# Nanobody edits at a helix and strand surface of a glutamine amidotransferase domain

The binder covers one face of a helix and a neighboring strand on a bacterial glutamine amidotransferase type-2 domain-containing protein. Aromatic and aliphatic side chains make up much of this surface, with polar and charged groups around them. All structures and effects on binding described here come from computation, and none has been measured.

Target sequence: MSRIPDKSRIRRQAQDDKPKEECAIFGIFNSSEASNFTYLGLYSMQHRGQESSGIVSSDGEHLYRYAGMGLVAHIFTETKLKELQGYAAIGHNRYSTTGASF

Starting nanobody sequence: EVQLVESGGGTVQPGGSLRLSCEVSGTLYRLNIMGWDRQAPGKQRELVATILSERNINYADSVKGRFAISRDKDKNTVYLEMNNLKPEDTAVYYCDVKELRRSTVEIPESWGQGTQVTVSS

This is the structural model for those sequences.
């Protein structure tokens, strides 16, 4: 039903928090849809602490990179995913441990 | 449009095992990832496991080593084998699928009505 994380939900920010970072990594190899599957994987691992996301892809000769701040679907547009060419890709999400990133 | 039906929930003692099944009806886009989420009363829904392929599986840290997700490649059926269950695993478990539409890069989600898992001590 819902396609986007609930933005109306605000977590309380703890004053004694130190910056803590969690990351999720997703990789796909040997696929003509490498960046598309990587995007889908990063989206599926996204949670309320989402701060940034990036993808690096390879066609065996060049590396293609794109990264940004915010939600995965806001960072990667159709044009950006088409520019992430190749048969292999690795992506990551970075999260805030406070859950206040949205 | 797809529909998902979960089954296999129930009540077990701590340390017990359950196997959840999720049957998907309808036509899935080839660019899809399936998984299981759970929601305990009064808590946020949380990711449990995802499966793109046999070689691309993710687990939440809290279930790693105890739960195993698998997907039947001949059927659109996903399983979650849950072993060494703990009271904190008590929740409604939802099967979901995310499909990537290449033309818009939108990722519509579908999920079932859920199956209750209760681990009582």
């Amino acid at each position: 039903m819902s396609r986007i994380p609930d933005k109306s939900r605000i977590r309380r920010q703890a004053q004694d928090d130190k910056p803590k970072e969690e990351c999720a990594i997703f990789g796909i190899f040997n696929s003509s849809e490498a960046s598309n599957f990587t995007y889908l994987g990063l989206y599926s691992m996204q949670h309320r602490g989402q701060e940034s996301s990036g993808i690096v892809s390879s066609d065996g000769e060049h590396l293609y990179r794109y990264a940004g701040m915010g939600l995965v679907a806001h960072i990667f547009t159709e044009t950006k995913l088409k520019e992430l060419q190749g048969y292999a890709a690795i992506g990551h999400n970075r999260y805030s441990t406070t859950g206040a990133s949205f | 449009e797809v529909q998902l039906v979960e089954s296999g929930g129930g009540t077990v003692q701590p340390g017990g095992s359950l196997r959840l099944s999720c049957e998907v009806s309808g036509t899935l886009y080839r660019l899809n990832i399936m998984g299981w989420d759970r929601q305990a009363p009064g808590k946020q829904r949380e990711l449990v496991a995802t499966i793109l392929s046999e070689r691309n599986i993710n687990y939440a840290d809290s279930v790693k080593g105890r739960f195993a997700i698998s997907r039947d490649k001949d059927k659109n059926t996903v399983y979650l084998e849950m072993n060494n269950l703990k009271p904190e695993d008590t929740a409604v478990y939802y099967c979901d699928v995310k499909e990537l539409r290449r033309s818009t890069v939108e990722i519509p989600e579908s999920w079932g009505q859920g199956t209750q898992v209760t681990v009582s001590s």

Numbering runs sequentially along each chain and follows no antibody scheme. Every edit is in the binder, and each variant is compared with its parent, the best design up to that point.

Initially, binder Leu31 and Ile33 in CDR1 lie against target Glu33, Phe37, Leu40 and Ser44. CDR2 reaches target Phe26 and Ile28 on the strand and Met45 on the helix, while CDR3 follows the helix from target Asn36 to Ser44.

## The helix face and adjoining strand

Changing asparagine 32 to alanine in CDR1, with lysine 98 to methionine and isoleucine 107 to arginine in CDR3, causes a large predicted loss. No reliable pose emerges. In the parent, Asn32 only grazes the target, but Lys98 lies against target Tyr43 and Ser44, and Ile107 against Tyr39, Leu40 and Tyr43. Removing one charge and placing another on this largely nonpolar patch could each be costly.

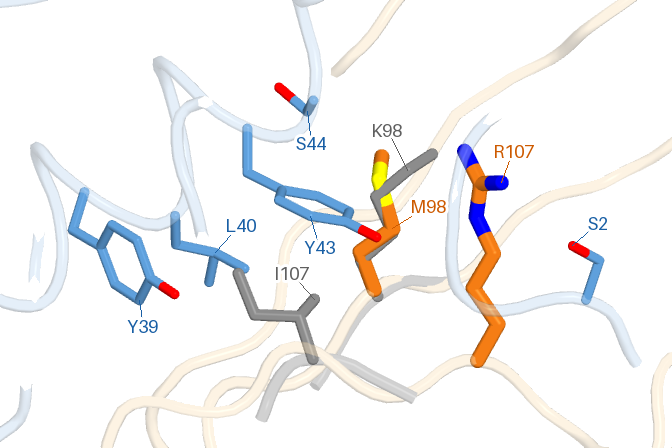
Lysine 98 to methionine and isoleucine 107 to arginine, overlaid on the parent pose near target Tyr39, Leu40, Tyr43 and Ser44, with old side chains gray, new ones orange and target residues blue. Throughout, dashed lines are the polar contacts of just the one model drawn; the description keeps to bonds found in a majority of the models.

With leucine 52 to phenylalanine and asparagine 58 to tyrosine, both in CDR2, predicted affinity increases. Phe52 keeps the leucine's contacts with target Phe26, Ile28 and Phe37 and adds Gly41, while Tyr58 extends from target Met45 to Phe26. The rings plausibly cover this hydrophobic surface more fully. The pose shifts, sacrificing binder Arg102's salt bridge to target Glu33 and binder Asn56's hydrogen bond to the target Gly27 backbone. This variant becomes the parent.

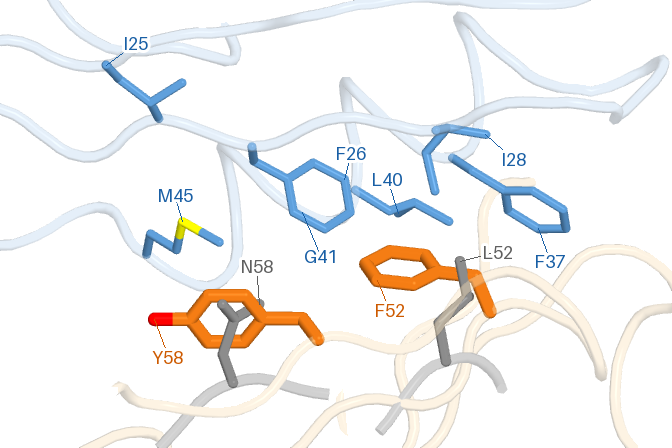
Leucine 52 to phenylalanine and asparagine 58 to tyrosine, with target Phe26, Ile28, Phe37, Gly41 and Met45.

Arginine 55 to threonine in CDR2, combined with lysine 98 to leucine and leucine 100 to asparagine in CDR3, is predicted to be deleterious, and the binder cannot be placed with confidence. Arg55 is peripheral in the parent, whereas Leu100 rests on target Asn36, Tyr39 and Leu40. Altered packing there, or loss of the lysine beside target Tyr43 and Ser44, may be responsible.

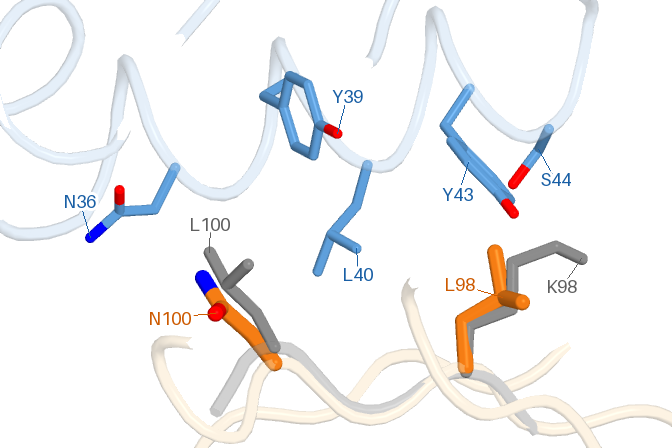
Leucine 100 to asparagine and lysine 98 to leucine, overlaid on the parent pose near target Asn36, Tyr39, Leu40, Tyr43 and Ser44.

In CDR3, arginine 102 to tyrosine and isoleucine 107 to threonine give a predicted gain. Where the arginine merely brushes target Glu78, Tyr102 packs against Glu78 and Leu81 and hydrogen-bonds to Asn36. Thr107 gives up packing on target Tyr39 and Leu40 but stays against Tyr43 and forms hydrogen bonds to Tyr39 and, through the backbone, Tyr43. Its small, hydroxyl-bearing side chain appears well matched to these tyrosines. Both edits are carried forward.

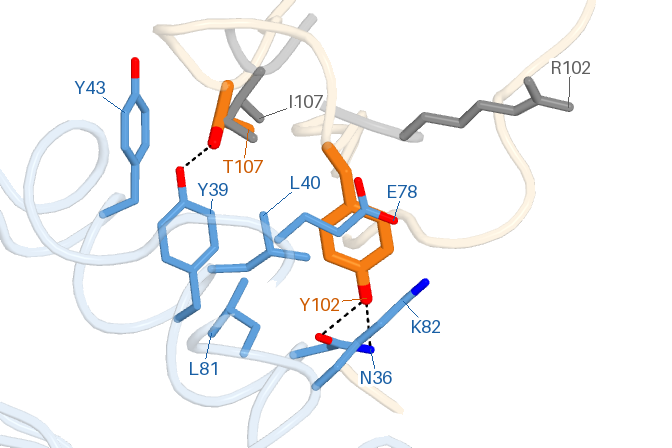
Isoleucine 107 to threonine and arginine 102 to tyrosine, with target Asn36, Tyr39, Tyr43, Glu78 and Leu81.

## CDR2 and CDR3 contacts

Predicted affinity decreases sharply with asparagine 56 to threonine in CDR2 and serine 103 to proline in CDR3. Thr56 still touches target Ile28 but lacks the asparagine's hydrogen bond to the Phe29 backbone. Pro103 grazes target Glu78, where the serine has no stable contact. The missing bond or a stiffer CDR3 could explain the loss, which added packing by binder Tyr102 and Thr107 does not offset.

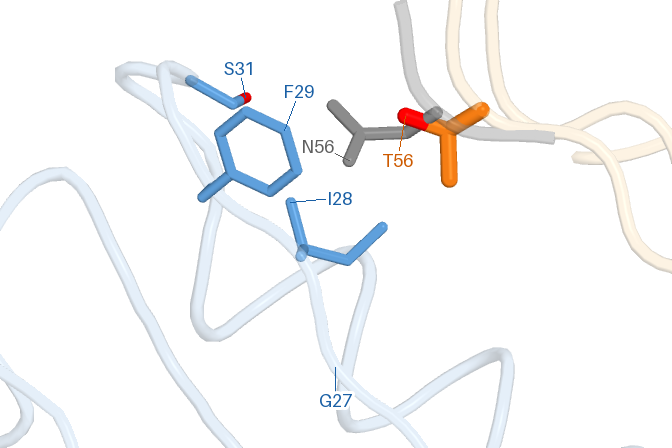
Asparagine 56 to threonine, with target Gly27, Ile28, Phe29 and Ser31.

Tyrosine 58 to arginine in CDR2 and glutamate 109 to aspartate in CDR3 produce a large predicted loss, leaving the binding mode unresolved. The parent's Glu109 has only marginal contact with target Tyr43, while Tyr58 sits on Met45. A flexible, charged arginine is probably a poor substitute for a ring against methionine.

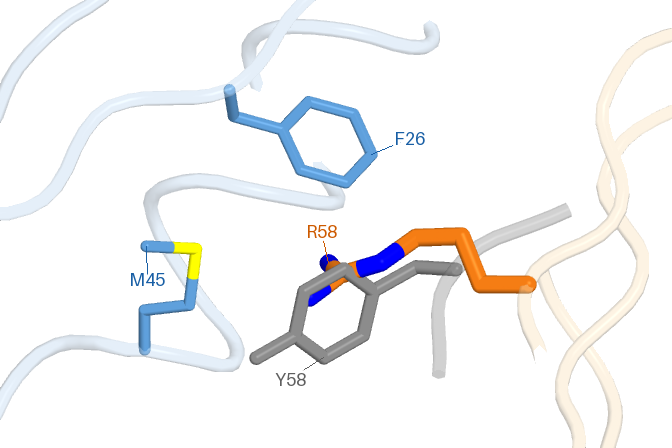
Tyrosine 58 to arginine, with target Phe26 and Met45.

The CDR3 pair lysine 98 to arginine and valine 105 to phenylalanine is predicted to be strongly deleterious. Arg98 preserves the lysine's hydrogen bond to target Ser44 and packs on Leu40 and Tyr43. Phe105 reaches target Tyr39, Thr77, Glu78 and Leu81, whereas the valine only skims Ala73 and His74. However, the pose moves and binder Thr107 loses its bond to target Tyr39, suggesting that the added bulk displaces a better arrangement.

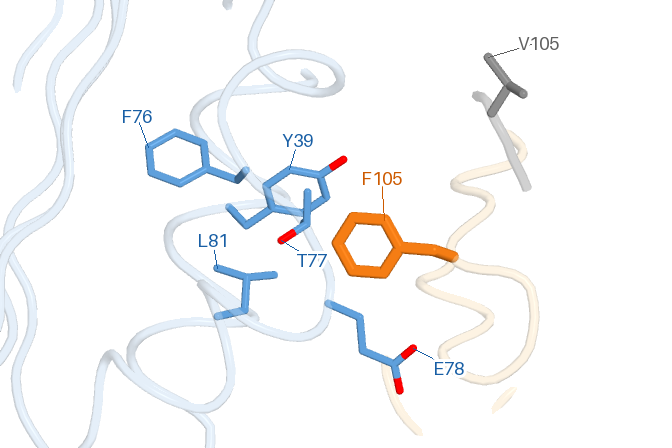
Valine 105 to phenylalanine, with the parent overlaid on the new pose near target Tyr39, Thr77, Glu78 and Leu81.

## The helix and its flanking loops

A predicted loss follows isoleucine 33 to threonine in CDR1 and leucine 100 to phenylalanine in CDR3. Thr33 retains target Leu40 but loses Phe37, and Phe100 meets the same target residues as the leucine: Asn36, Tyr39, Leu40 and Leu81. The variant thus seems to surrender hydrophobic contact without finding new partners.

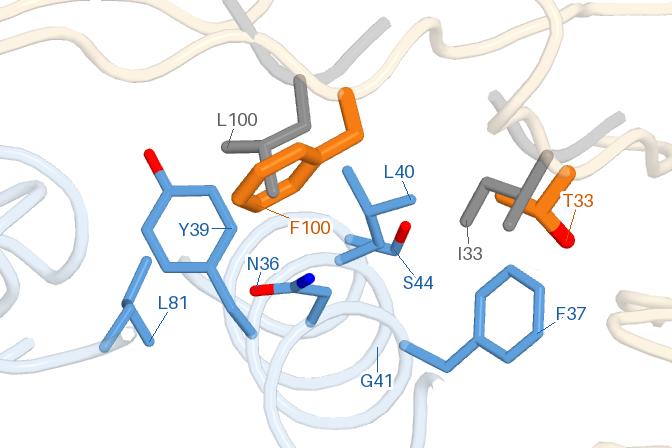
Leucine 100 to phenylalanine and isoleucine 33 to threonine, with target Asn36, Phe37, Tyr39, Leu40 and Leu81.

When leucine 31 to aspartate in CDR1 accompanies valine 105 to leucine in CDR3, predicted affinity decreases greatly and no dependable pose remains. The parent's Leu31 packs against target Glu33 and Asn36, so an aspartate could bring like charges together. Val105 makes little contact, and the effect of enlarging it cannot be separated.

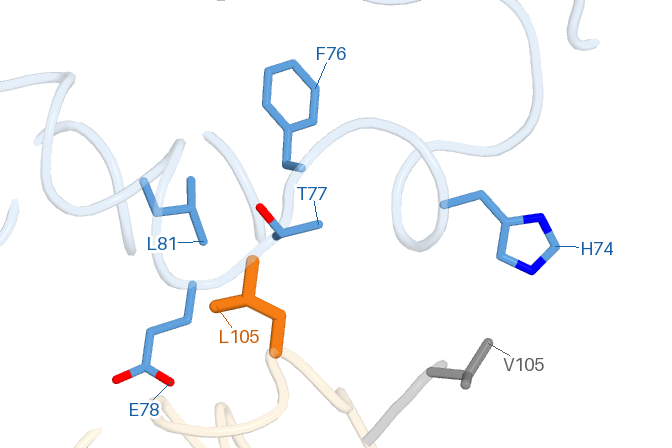
Valine 105 to leucine, overlaid on the parent pose near target His74, Thr77, Glu78 and Leu81.

Tyrosine 102 to arginine and threonine 107 to valine, both in CDR3, are predicted to be neutral. Arg102 forfeits the tyrosine's hydrogen bond and packing, only brushing target Asn36 and Glu78. Val107 replaces the threonine's hydrogen bonds with packing across target Tyr39, Leu40 and Tyr43, and binder Val105 gains a backbone hydrogen bond to Tyr39. These exchanges may roughly cancel, and the parent is kept.

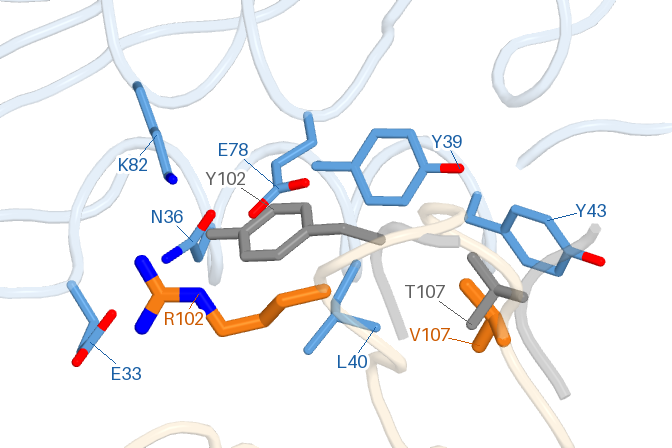
Threonine 107 to valine and tyrosine 102 to arginine, with target Asn36, Tyr39, Leu40, Tyr43 and Glu78.

Asparagine 56 to leucine in CDR2 with tyrosine 102 to asparagine in CDR3 yields a large predicted loss and an uncertain placement. Leucine's side chain cannot hydrogen-bond to the target Phe29 backbone, and asparagine is probably too short to reproduce the tyrosine's packing on target Glu78 and Leu81. The two effects cannot be told apart.

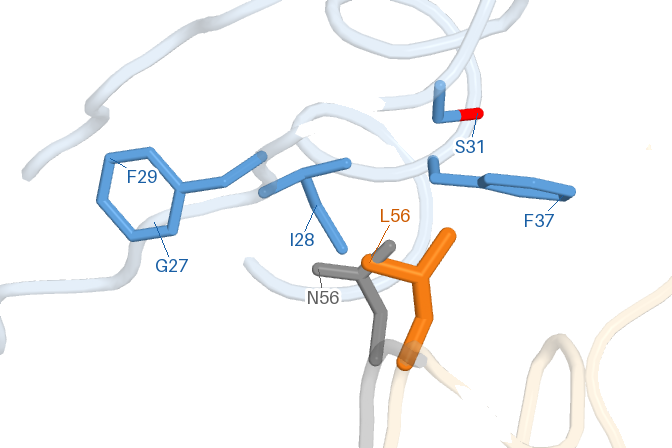
Asparagine 56 to leucine, overlaid on the parent pose near target Ile28, Phe29 and Phe37.

## CDR1 and CDR2 contacts

Arginine 30 to glutamine in CDR1 and tyrosine 58 to asparagine in CDR2 are predicted to be highly deleterious, with no trustworthy model of the complex. The edits remove the charge that pairs with target Glu33 and the ring that covers target Met45. Although the starting design also has Asn58, this parent may have come to depend on the ring.

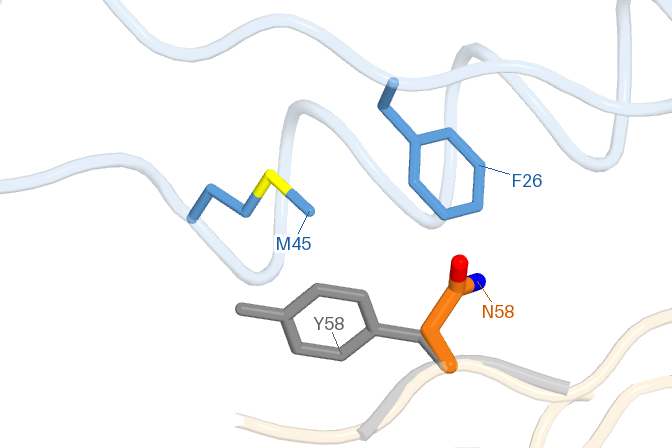
Tyrosine 58 to asparagine, overlaid on the parent pose near target Phe26 and Met45.

With leucine 31 to tyrosine in CDR1 and phenylalanine 52 to isoleucine in CDR2, predicted affinity decreases steeply. Tyr31 gains a hydrogen bond to target Glu33 but leaves Asn36. Ile52 keeps target Phe26 and Phe37 while losing Ile28, Leu40 and Gly41. Binder Asn56 also loses its bond to the target backbone, and Ile33 its contact with target Phe37. Thinner packing with little compensation may account for the result.

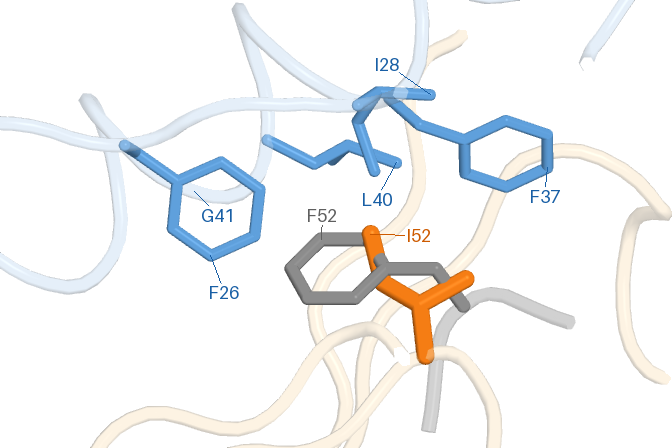
Phenylalanine 52 to isoleucine, with target Phe26, Ile28, Phe37, Leu40 and Gly41.

Another large predicted loss comes from leucine 31 to alanine in CDR1 and tyrosine 58 to threonine in CDR2. The pose is undetermined, but both replacements are smaller and would likely leave gaps, at target Glu33 and Asn36 and at target Met45, respectively.

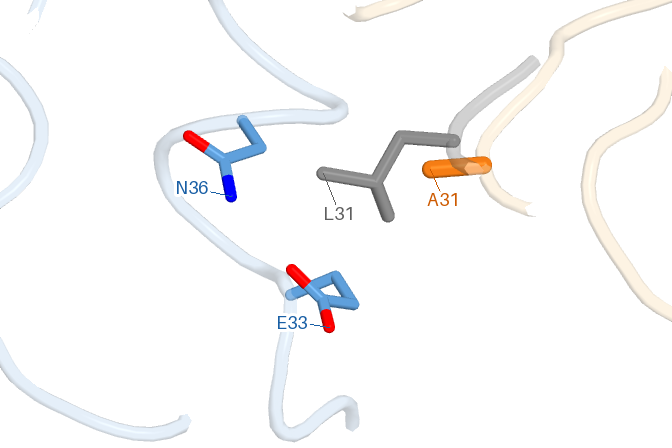
Leucine 31 to alanine, overlaid on the parent pose near target Glu33 and Asn36.

Glutamate 54 to lysine and asparagine 56 to threonine in CDR2, together with threonine 107 to isoleucine in CDR3, are predicted to be strongly deleterious. No credible pose results. Glu54 has no persistent contact in the parent, but the other edits remove side chains that hydrogen-bond to target Phe29 and Tyr39. Since valine at 107 is tolerated in an earlier variant, position 56 is the likelier suspect, though the charge reversal may contribute.

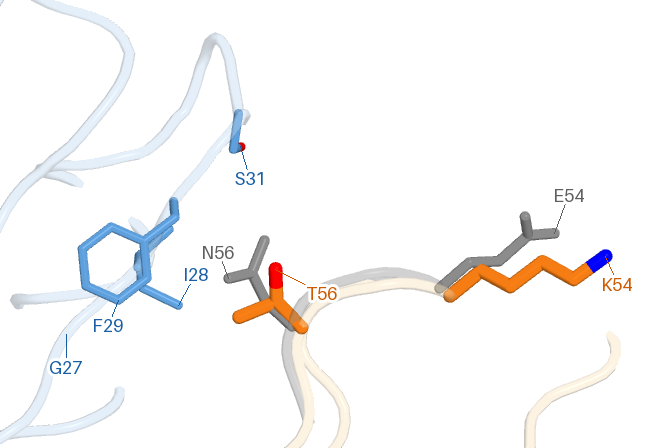
Asparagine 56 to threonine and glutamate 54 to lysine, overlaid on the parent pose near target Ile28, Phe29 and Ser31.

Predicted affinity decreases with leucine 31 to asparagine in CDR1 and glutamate 106 to phenylalanine in CDR3. Asn31 only grazes target Glu33, Asn36 and Leu40, apparently fitting less closely than leucine. Phe106 finds no stable partner and loses the glutamate's light contact with target Tyr43 and Ala73.

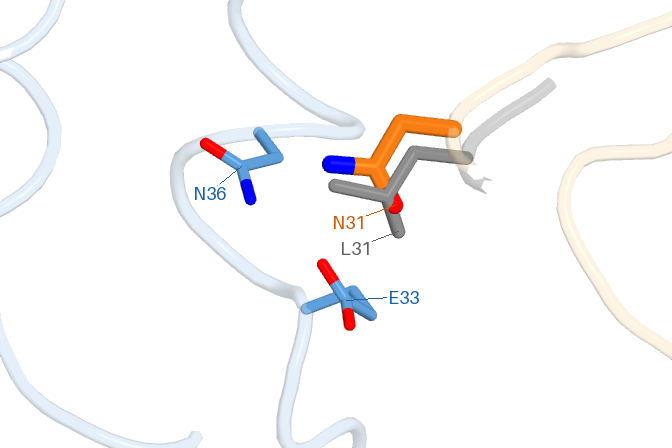
Leucine 31 to asparagine, with target Glu33 and Asn36.

## Contacts across the three CDRs

Phenylalanine 52 to aspartate in CDR2, with leucine 100 to threonine and tyrosine 102 to alanine in CDR3, is predicted to be beneficial. Each new side chain touches less: Asp52 retains only target Phe37, Thr100 only Leu40, and Ala102 scarcely reaches Glu78. These local contacts do not explain the gain.

The pose shifts, however. Framework residues Gln44 and Leu47 now pack on target Arg48 and Met45, and binder Glu54 hydrogen-bonds to target Ser31, while binder Asn56 loses its bond to the target backbone and Ile33 leaves target Phe37. Smaller side chains may let the whole binder settle differently. No edit can be credited alone, and all three pass into the new parent.

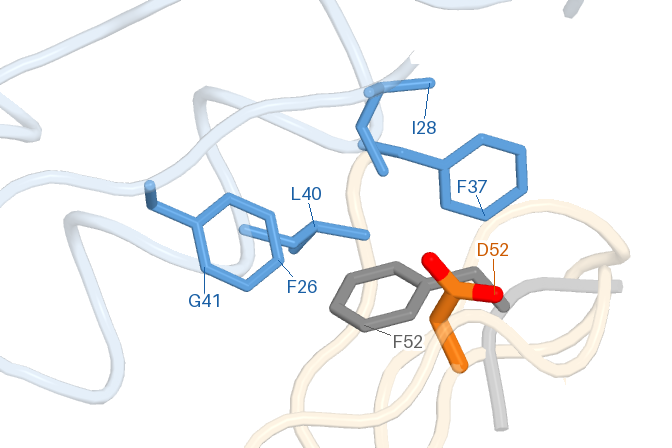
Phenylalanine 52 to aspartate, with target Phe26, Ile28, Phe37, Leu40 and Gly41.

Arginine 30 to asparagine in CDR1, tyrosine 58 to alanine in CDR2 and alanine 102 to lysine in CDR3 give a predicted loss. Lys102 takes over the salt bridge to target Glu33 as Asn30 disengages. Ala58 loses target Met45 and only just reaches Phe26, and in the shifted pose binder Gln44 no longer packs on target Arg48. With the ion pair replaced, the missing ring is a plausible cause.

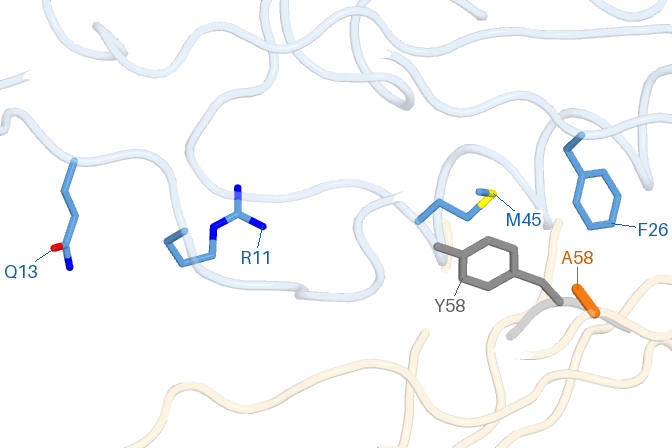
Tyrosine 58 to alanine, with target Phe26 and Met45.

Leucine 31 to glutamate in CDR1, tyrosine 58 to lysine in CDR2 and threonine 107 to valine in CDR3 bring a large predicted loss, and the complex cannot be modelled confidently. Glu31 would place an acid near target Glu33, Lys58 would put a charge on target Phe26 and Met45, and Val107 lacks the hydroxyl for target Tyr39. Earlier variants make the two new charges the more likely causes.

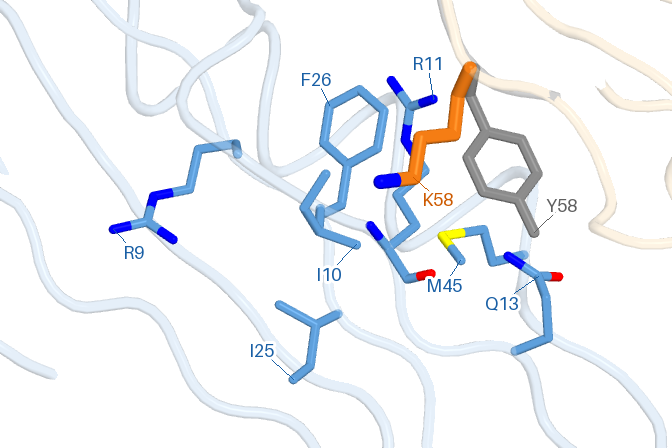
Tyrosine 58 to lysine, overlaid on the parent pose near target Phe26 and Met45.

## What the predictions favor on this target

The best design carries Asp52, Tyr58, Thr100, Ala102 and Thr107. Its predicted affinity is much higher than that of the starting design, and its interface is modelled with confidence.

Final sequence: EVQLVESGGGTVQPGGSLRLSCEVSGTLYRLNIMGWDRQAPGKQRELVATIDSERNIYYADSVKGRFAISRDKDKNTVYLEMNNLKPEDTAVYYCDVKETRASTVETPESWGQGTQVTVSS

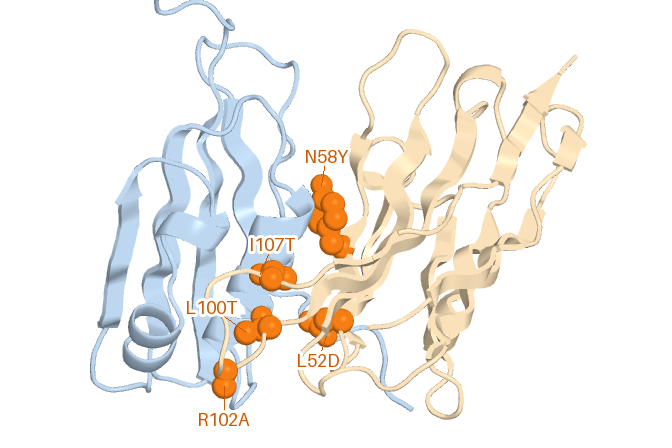
The final complex, with the target pale blue, the binder pale orange and side chains that differ from the start shown as orange spheres.

The predictions favor an aromatic ring at binder position 58 against target Phe26 and Met45, and leucine at 31 against target Glu33, Asn36 and Phe37. Every variant replacing Tyr58 or Leu31 shows a predicted loss, although always alongside other edits. The same holds for binder Lys98 beside target Tyr43 and Ser44, Asn56 on target Ile28, Arg30 paired with target Glu33 and, on thinner evidence, Ile33 on target Leu40.

At target Tyr39 and Tyr43, a small branched residue at binder position 107 is favored, with threonine supplying a hydrogen bond and valine tolerated in one combination. Positions 52, 100 and 102 accept smaller side chains as a set, accompanied by framework contact with target Met45 and Arg48. The predictions argue against acids near target Glu33, charged or small residues at binder position 58, and extra bulk at 105, even when that bulk adds local contacts.